The target is a DUF2922 domain-containing protein from Bacilli.

Target sequence: MKEVLQLSFLTSASKAVHLQIQNPKQPVDPVAVNAAMDAIVGSDIFLFPTGRIIKKVAAKVNTSDTSILTLP

Starting antibody Fv, numbered sequentially along each chain: VH: EVQLEESGGGLVTPGGSLRLSCAASGYTINNIIMSWVRQTPEKRLEWVAFILPSVNLISYPDTVKGRFTISRDDAKNTLYLQMSSLQSEDTAMYYCTRYGDHGLDYWGRGTTLTVSS VL: QAVVTQESALTTSPGETVTLTCRSSTGTVAEDYPANWVQEKPDHLFTGLIGARGYRMAGVPVRFSGSLIGGKAALTITGAQTEDEAIYFCALTYGKEMVFGGGTKLTVL

Here is the predicted structure of the unmutated complex.
């Protein structure tokens, strides 16, 4: 099973950007996620083609699973 | 007073491994972006890694990706850099840095890594 | 691959105003751009000076200021002091990656 935590933000040009954390620490704590997103917004550490991150939008956990079929 | 103290540097042969530590004091690192930066013998600065608080969002340049692992222990107020498959190009002074008030505001004094046969 | 370019060396005198620049190979440095300025003094003493959007870090003298000039990030020292003799690095961010310039050696005579 593969899990991805996706953090979504708005840039200064009002465009959505996404940051992804592979296999996030379990359990995914919404309080810790919110604090991390606040640190990203407050630090100005990232710059995208559409500008700096100015606003939190959403956080999602996506899960996926892959099974290999054995062929006769 | 904010202080960062690196340790764990030394001499290793190519292919070897070493772990650097950075003890922080005067603040808690648990909500702060932390980073490693190195200065090569040619006096160039190279960013090595950063790690975000809480969710461990981590970024590395391609030159160290897969060989270096940044980690943090917020309970011990300590940042780590685990290095493996070391090459001569990894020879540098390694600095622990804080990415706080819109930039790299506090730096340690560095610890030296030498990779030599 | 982005390259960050700085003057290799500049010379000034005490009391003079000097400006160091930092150029991105990818084009103009925008106002939103998180440019960092860092000072290196002997022996390996690194101090953050200016953060993104010209934020002056705590304890940094007011004679240091960050700005954009002609599409480049700029560090201006207004009234240079002899203790300002140092190497000055800029760093620019591209997505989640940080790239340092080669550093400018400032001599104050």
């Amino acid at each position: 099973m593969k899990e991805v935590l996706q953090l979504s933000f708005l840039t200064s040009a009002s465009k959505a950007v996404h940051l992804q954390i592979q296999n996030p620490k379990q359990p995914v704590d919404p309080v810790a996620v919110n604090a991390a997103m606040d640190a990203i917004v407050g630090s100005d550490i990232f710059l995208f083609p559409t500008g700096r991150i100015i606003k939190k939008v959403a956080a999602k956990v996506n899960t996926s699973d892959t099974s290999i079929l054995t062929l006769p | 007073e904010v202080q960062l103290e690196e340790s764990g540097g030394g001499l290793v042969t190519p292919g070897g491994s070493l772990r650097l530590s950075c003890a922080a004091s005067g603040y808690t690192i648990n909500n702060i972006i932390m980073s490693w930066v190195r200065q090569t013998p040619e006096k160039r600065l190279e960013w090595v890694a950063f790690i975000l608080p809480s969710v461990n969002l981590i970024s590395y340049p391609d030159t160290v990706k897969g060989r270096f692992t940044i980690s943090r222990d917020d309970a011990k107020n300590t940042l780590y850099l685990q290095m493996s498959s070391l090459q001569s190009e990894d020879t540098a002074m390694y600095y622990c840095t804080r990415y706080g008030d819109h930039g790299l505001d506090y730096w340690g004094r560095g610890t030296t890594l030498t990779v030599s046969s | 691959q982005a390259v960050v370019t700085q003057e290799s060396a500049l010379t000034t005198s005490p009391g003079e105003t000097v400006t160091l620049t930092c150029r991105s190979s990818t084009g103009t440095v925008a106002e939103d751009y998180p440019a960092n300025w860092v000072q290196e003094k002997p022996d390996h003493l690194f101090t953050g000076l200016i953060g993104a959007r010209g934020y002056r870090m705590a304890g940094v003298p007011v004679r240091f200021s960050g700005s954009l000039i002609g599409g480049k990030a700029a560090l201006t020292i207004t009234g240079a002091q002899t203790e300002d003799e140092a190497i000055y690095f800029c760093a620019l961010t591209y997505g989640k990656e940080m790239v340092f310039g080669g550093g400018t050696k400032l001599t104050v005579l």

All structures and outcomes described here are computational predictions; none has been measured in an experiment.

## Trial 1: VH position 52

VH Leu52→Asn ranks far lower than the starting design. In CDR-H2, the leucine rests against target Ile40 and Phe46, whereas the asparagine variant yields no reliable model of the complex. A polar amide probably suits this hydrophobic patch poorly, and Leu52 stays.

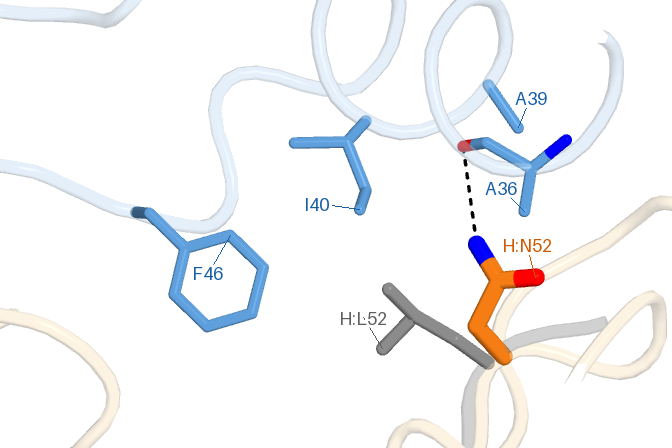
VH Leu52→Asn, with the old side chain in gray, the new one in orange, and target Ala36, Ala39, Ile40 and Phe46 in blue. The close-ups each come from a single predicted structure, whose polar contacts are dashed; the text goes by what most predictions agree on, which may be fewer bonds.

## Trial 2: VL position 93

VL Thr93→Ser scores above the starting design. The CDR-L3 threonine touches target Phe46, while serine instead forms a hydrogen bond to the backbone of target Ile45. Both residues carry a hydroxyl, but losing the methyl group may let it approach the target loop more easily. This variant becomes the running best.

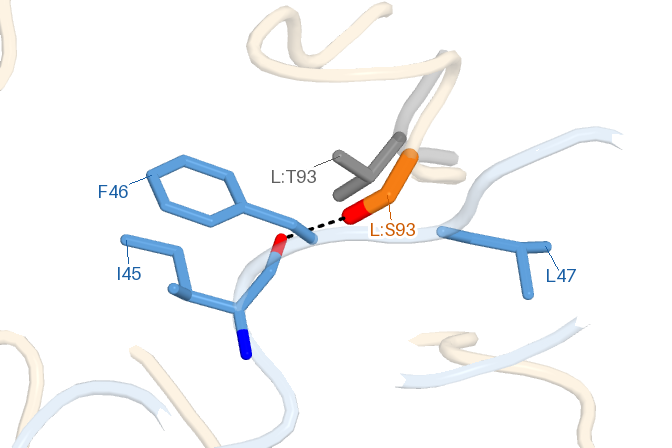
VL Thr93→Ser beside target Ile45, Phe46 and Leu47.

## Trial 3: VL position 96

VL Lys96→Tyr comes out behind the running best in the prediction. Lysine lies against target Leu19 and Phe46, as its long aliphatic stem allows. Tyrosine keeps those contacts, reaches Phe48 and hydrogen-bonds to the His18 backbone, while VH Pro53 loses touch with target Ala39. The contacts do not readily explain the decline, a reminder that extra interactions need not improve a design. Lys96 is retained.

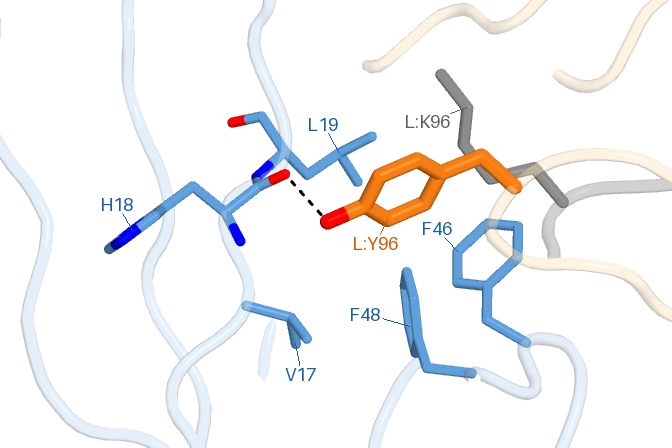
VL Lys96→Tyr with target His18, Leu19, Phe46 and Phe48.

## Trial 4: VH position 55

VH Val55→Ile is predicted to strengthen binding substantially. Valine contacts target Leu5, Val33 and Ala36. Isoleucine keeps Val33 and Ala36, and its backbone now hydrogen-bonds to that of target Lys25.

The neighbors adjust too. VH Asn31 bonds to the target Ala35 backbone, VH Leu52 reaches Ala36, and VH Phe50 leaves Ile45 in favor of Phe46, while VH Pro53 and Ser54 draw away from the target helix. The slightly larger side chain seems to seat CDR-H2 more favorably, and it joins the running best.

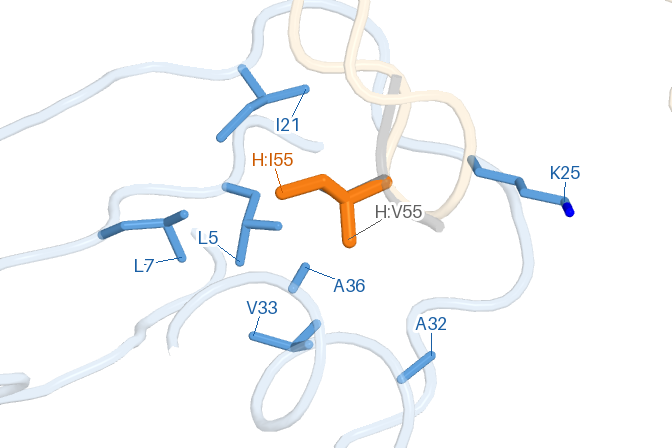
VH Val55→Ile among target Leu5, Lys25, Val33 and Ala36.

## Trial 5: VH positions 31 and 100, VL position 95

VH Asn31→Lys + VH Gly100→Leu + VL Gly95→Tyr scores far below the running best. Lys31 gives up the hydrogen bond to the target Ala35 backbone, and neither it nor Leu100 holds a consistent contact; Gly100 only grazed target Ser43. Tyr95 preserves glycine's backbone bond to target Leu47 and adds contact with Phe48.

Elsewhere, the backbone bond between VH Ile55 and target Lys25 disappears, suggesting that CDR-H2 has shifted. No single substitution can be blamed, and all three are dropped.

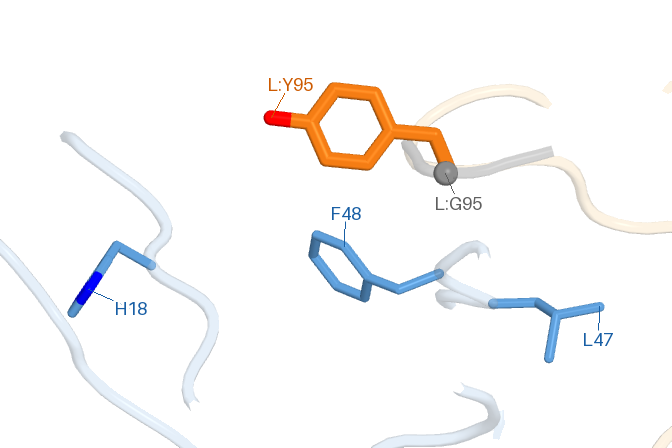
VL Gly95→Tyr near target His18, Leu47 and Phe48.

## Trial 6: VL position 93

VL Ser93→Tyr is expected to reduce affinity relative to the running best. Tyrosine leans against target Ile45 but loses serine's hydrogen bond to that residue's backbone. VH Tyr99 gains a bond to the target Ser43 backbone, apparently without making up the difference. The position seems to suit a hydroxyl on a short side chain, so Ser93 remains.

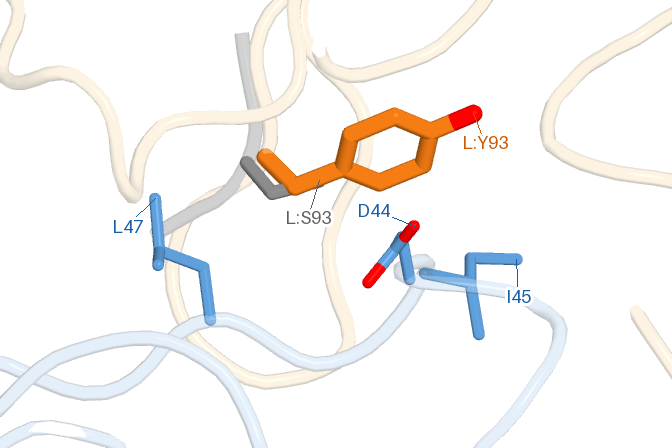
VL Ser93→Tyr next to target Asp44, Ile45 and Leu47.

## Trial 7: VL position 53

With VL Arg53→Trp, the design ranks far below the running best. The CDR-L2 arginine forms a salt bridge with target Asp44 while lying against the similarly charged target Arg52. Tryptophan keeps the Arg52 contact and removes the like-charge pairing, but it cannot form the salt bridge. That bridge evidently outweighs any repulsion, and the arginine is kept.

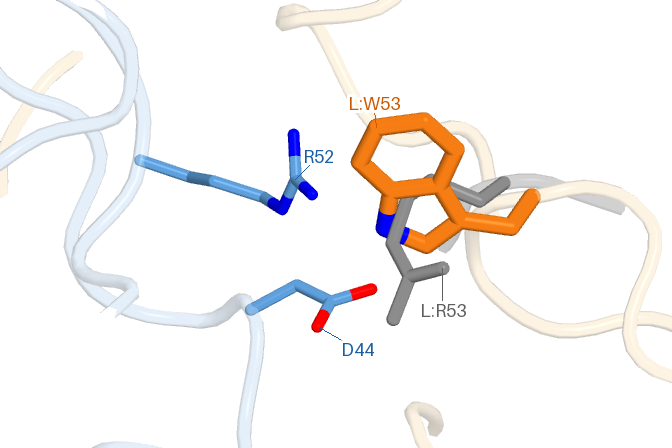
VL Arg53→Trp with target Asp44 and Arg52.

## Trial 8: VH position 52

VH Leu52→Tyr is predicted to weaken binding sharply compared with the running best. Leucine now spans target Ala36 and Ile40, whereas tyrosine meets only Ile40. The hydrogen bonds from VH Asn31 to target Ala35 and from VH Ile55 to target Lys25 also vanish. Taken with the asparagine result, this suggests a site that needs both the nonpolar character and the moderate size of leucine, which stays.

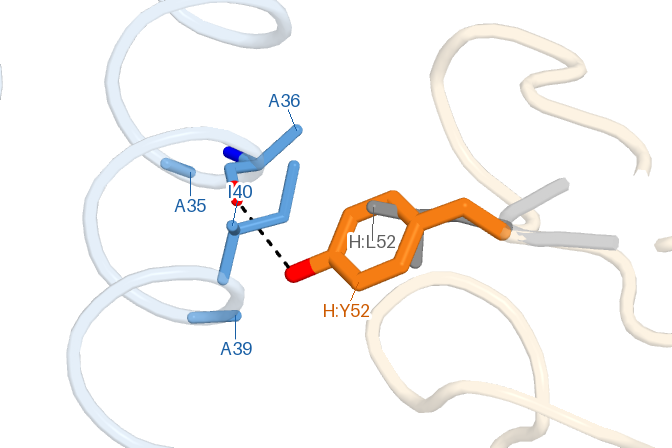
VH Leu52→Tyr against target Ala35, Ala36, Ala39 and Ile40.

## Trial 9: VL position 33

VL Tyr33→His ranks about level with the running best. The CDR-L1 tyrosine contacts target Asp44 and Leu47 and hydrogen-bonds to the Asp44 backbone. Histidine keeps only the Leu47 contact, and VH His102 loses its bond to the target Gly42 backbone. These interactions appear to contribute little overall. With nothing gained, the substitution is not adopted.

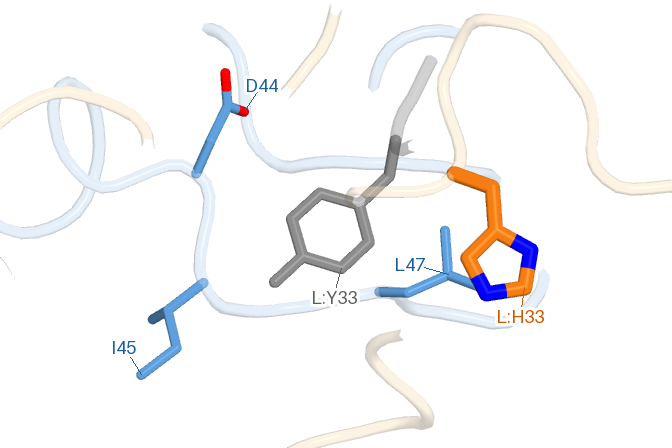
VL Tyr33→His beside target Asp44, Ile45 and Leu47.

## Trial 10: VH position 57

VH Leu57→Ile falls far behind the running best in the prediction. Leucine bridges target Ile21 and Ile40, but its isomer reaches only Ile21. VH Pro53 and Ser54 return to the target helix, while the bonds from VH Asn31 to target Ala35 and from VH Ile55 to target Lys25 are lost. Branching closer to the backbone may be enough to unseat the loop, so shape seems to matter as well as hydrophobicity. Leu57 is kept.

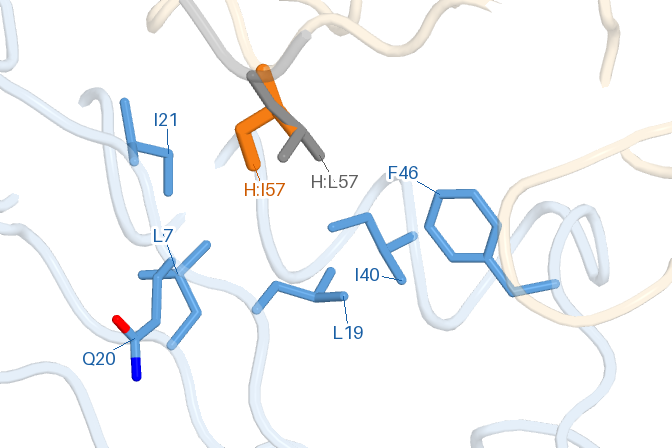
VH Leu57→Ile among target Leu19, Ile21, Ile40 and Phe46.

## Trial 11: VH position 104, VL positions 33 and 35

VH Leu104→Ile + VL Tyr33→Ser + VL Ala35→Val is expected to enhance affinity over the running best. Neither VH 104 nor VL 35 engages the target consistently, before or after. Ser33 gives up tyrosine's interactions with target Asp44 and merely brushes Leu47.

The gains lie elsewhere. VH His102 and Gly103 form backbone-to-backbone hydrogen bonds with target Gly42 and Ser43, respectively, and VH Ile33 reaches Phe46. In exchange, His102 loses its earlier bonds to Gly42 and Asp44, and VH Tyr99 leaves Ser43. The substitutions may act indirectly by letting CDR-H3 settle along the target backbone, though their contributions cannot be separated. All three are carried forward.

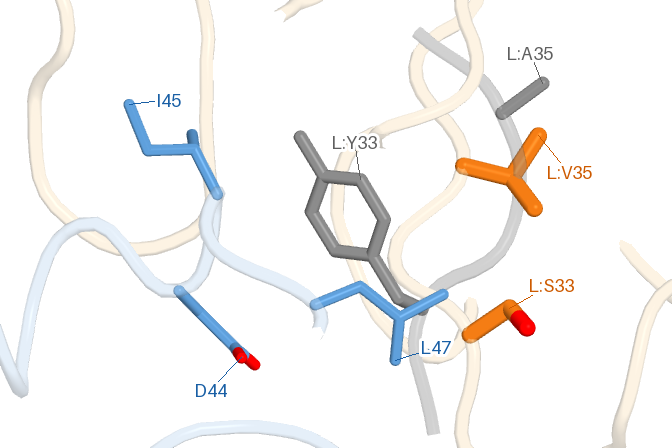
VL Tyr33→Ser + VL Ala35→Val near target Asp44, Ile45 and Leu47.

## Trial 12: VH positions 55 and 103, VL position 34

VH Ile55→Trp + VH Gly103→Leu + VL Pro34→Tyr ranks far lower than the running best. Beforehand, Ile55 nestles among target Leu5, Ile21, Val33 and Ala36, Gly103 bonds to the Ser43 backbone, and Pro34 lies against Asp44, Ile45 and Leu47. Afterward, the antibody cannot be placed on the target with any certainty. Each substitution adds bulk at a close contact, so crowding is plausible, but its source is unresolved. None is kept.

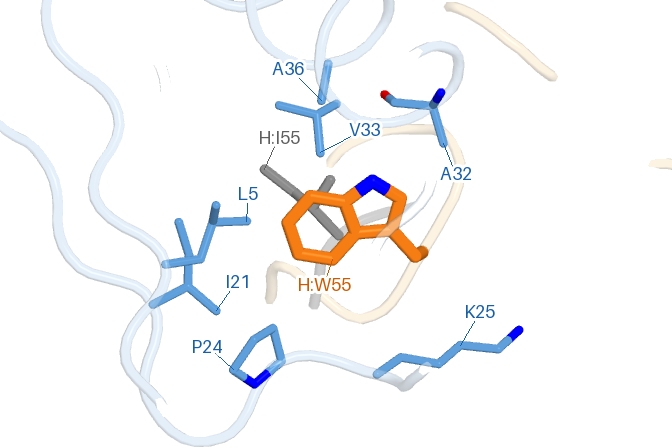
VH Ile55→Trp with target Leu5, Ile21, Lys25, Val33 and Ala36.

## Trial 13: VH positions 99 and 102, VL position 93

For VH Tyr99→Ile + VH His102→Thr + VL Ser93→Leu, predicted binding is much weaker than for the running best. Ile99 still touches target Ile45, and Thr102 keeps the backbone bond to Gly42. Leu93 trades serine's hydrogen bond for nonpolar contact with Ile45, echoing the tyrosine tried there.

VL Asp32 also loses its salt bridge with target Arg52, and VL Met98 parts from target Ile45. The lost polar interactions may account for the drop, although no one substitution is isolated. The set is discarded.

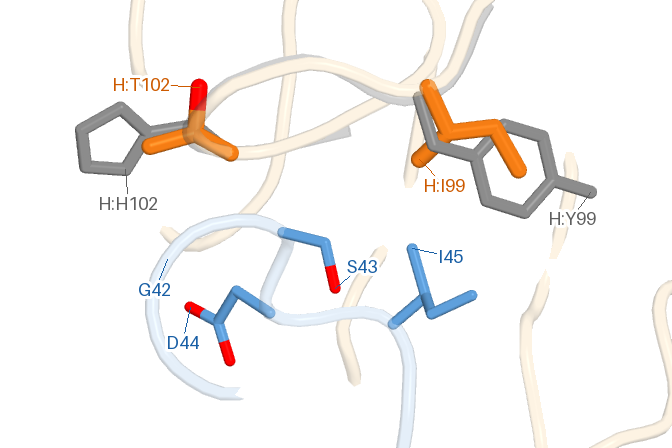
VH His102→Thr + VH Tyr99→Ile along target Gly42, Ser43, Asp44 and Ile45.

## Trial 14: VH position 57

VH Leu57→Phe scores below the running best. The ring keeps leucine's contact with target Ile21 but meets Phe46 in place of Ile40. VH Ile55 loses its backbone bond to target Lys25, and VL Met98 leaves target Ile45. Both replacements tried here give up Ile40 and the Lys25 bond, suggesting that leucine's shape helps hold CDR-H2 in position. It is retained.

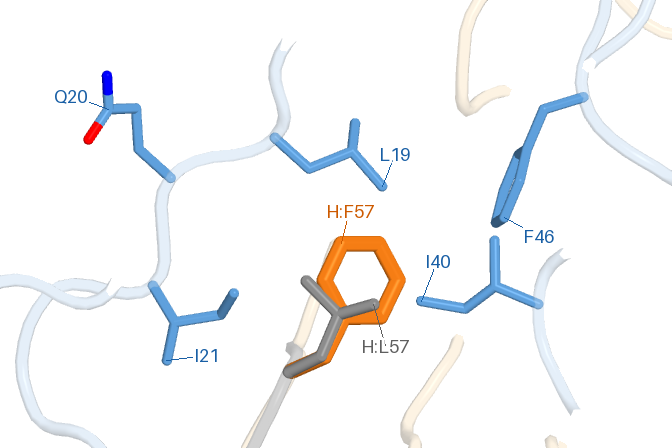
VH Leu57→Phe among target Leu19, Ile21, Ile40 and Phe46.

## Trial 15: VH position 54

VH Ser54→Arg comes out far behind the running best in the prediction. Serine only skims target Lys25, Ala32 and Ala36, while arginine presses against Ala32 and forms no salt bridge. New contacts arise elsewhere, with target Leu19, Ala39 and Ser43, but VH Ile33, Leu52 and Ile55 lose target Phe46, Ala36 and Leu5, respectively. The long, charged side chain probably displaces these hydrophobic anchors, and Ser54 stays.

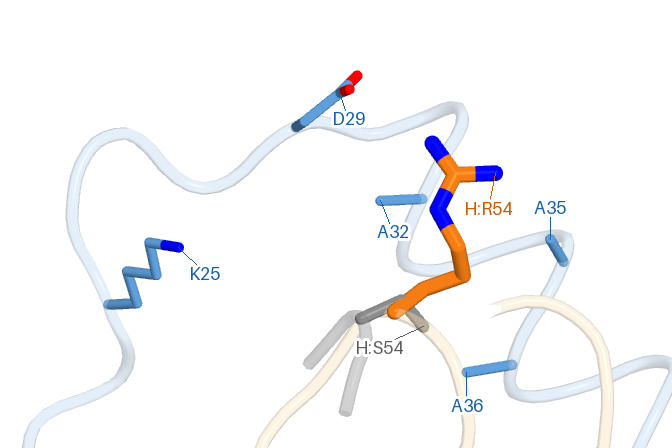
VH Ser54→Arg near target Lys25, Asp29, Ala32 and Ala36.

## Trial 16: VH position 101

VH Asp101→Lys leaves predicted binding essentially unchanged from the running best. Either residue makes only glancing contact with target Gly42, which may explain why reversing the charge matters so little. Asp101 is kept.

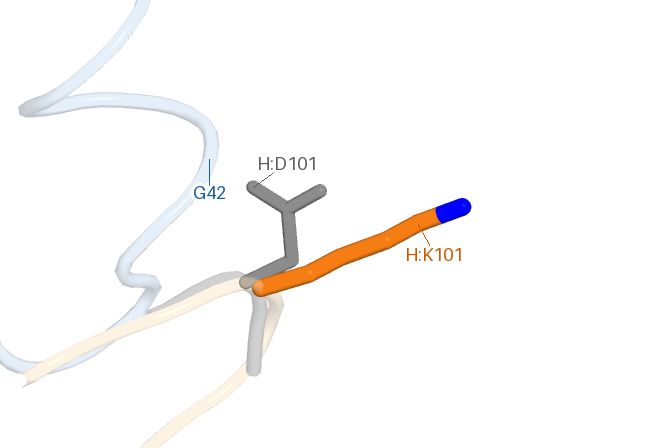
VH Asp101→Lys beside target Gly42.

## The resulting design

The overall best is the design from trial 11, carrying VH Val55→Ile + VH Leu104→Ile + VL Tyr33→Ser + VL Ala35→Val + VL Thr93→Ser. It ranks far higher than the starting design, and its interface is modelled with confidence.

Final sequence: VH: EVQLEESGGGLVTPGGSLRLSCAASGYTINNIIMSWVRQTPEKRLEWVAFILPSINLISYPDTVKGRFTISRDDAKNTLYLQMSSLQSEDTAMYYCTRYGDHGIDYWGRGTTLTVSS VL: QAVVTQESALTTSPGETVTLTCRSSTGTVAEDSPVNWVQEKPDHLFTGLIGARGYRMAGVPVRFSGSLIGGKAALTITGAQTEDEAIYFCALSYGKEMVFGGGTKLTVL

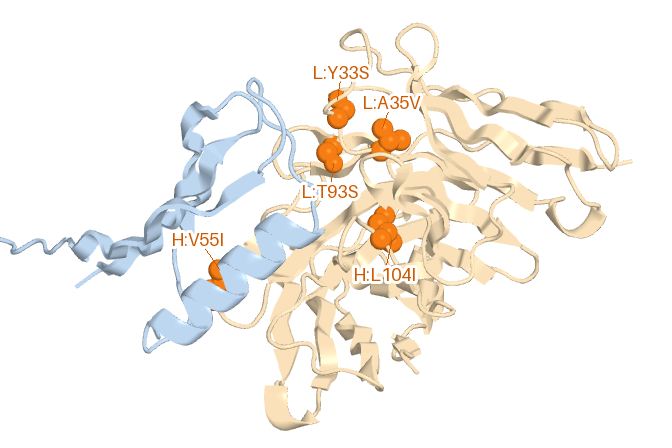
The whole final complex, with the target in pale blue, the binder in pale orange and the side chains that differ from the start as orange spheres.

## What this target wants from a binder

The predictions favor medium-sized aliphatic side chains in CDR-H2: leucine at VH 52 and 57 and isoleucine at VH 55, together covering target Leu5, Ile21, Val33, Ala36 and Ile40. A small residue at VH 54 appears to leave them room. Target Phe46 is covered by VH Ile33, VH Phe50 and VL Lys96, and target Ile45 by VH Tyr99, VL Pro34 and VL Met98.

The favored design also hydrogen-bonds to exposed target backbone. VL Ser93 does so at Ile45, and VH Asn31 at Ala35 and Ala36. The main chains of VH Ile55, His102 and Gly103 and of VL Gly95 pair with target Lys25, Gly42, Ser43 and Leu47, respectively. Among the charged contacts, the best support is for a positive residue at VL 53 facing target Asp44. The salt bridges from VL Asp32 to target Arg52 and from VH Asp74 to target Lys25 are present but not tested individually.

VL 33 and VH 101 look tolerant of change. The predictions argue against a polar or aromatic residue at VH 52, a differently shaped hydrophobe at VH 57, arginine at VH 54, tyrosine at VL 96, bulk at VL 93 and loss of the charge at VL 53. On this surface, they favor a close fit that preserves backbone hydrogen bonds over larger side chains that simply add contacts.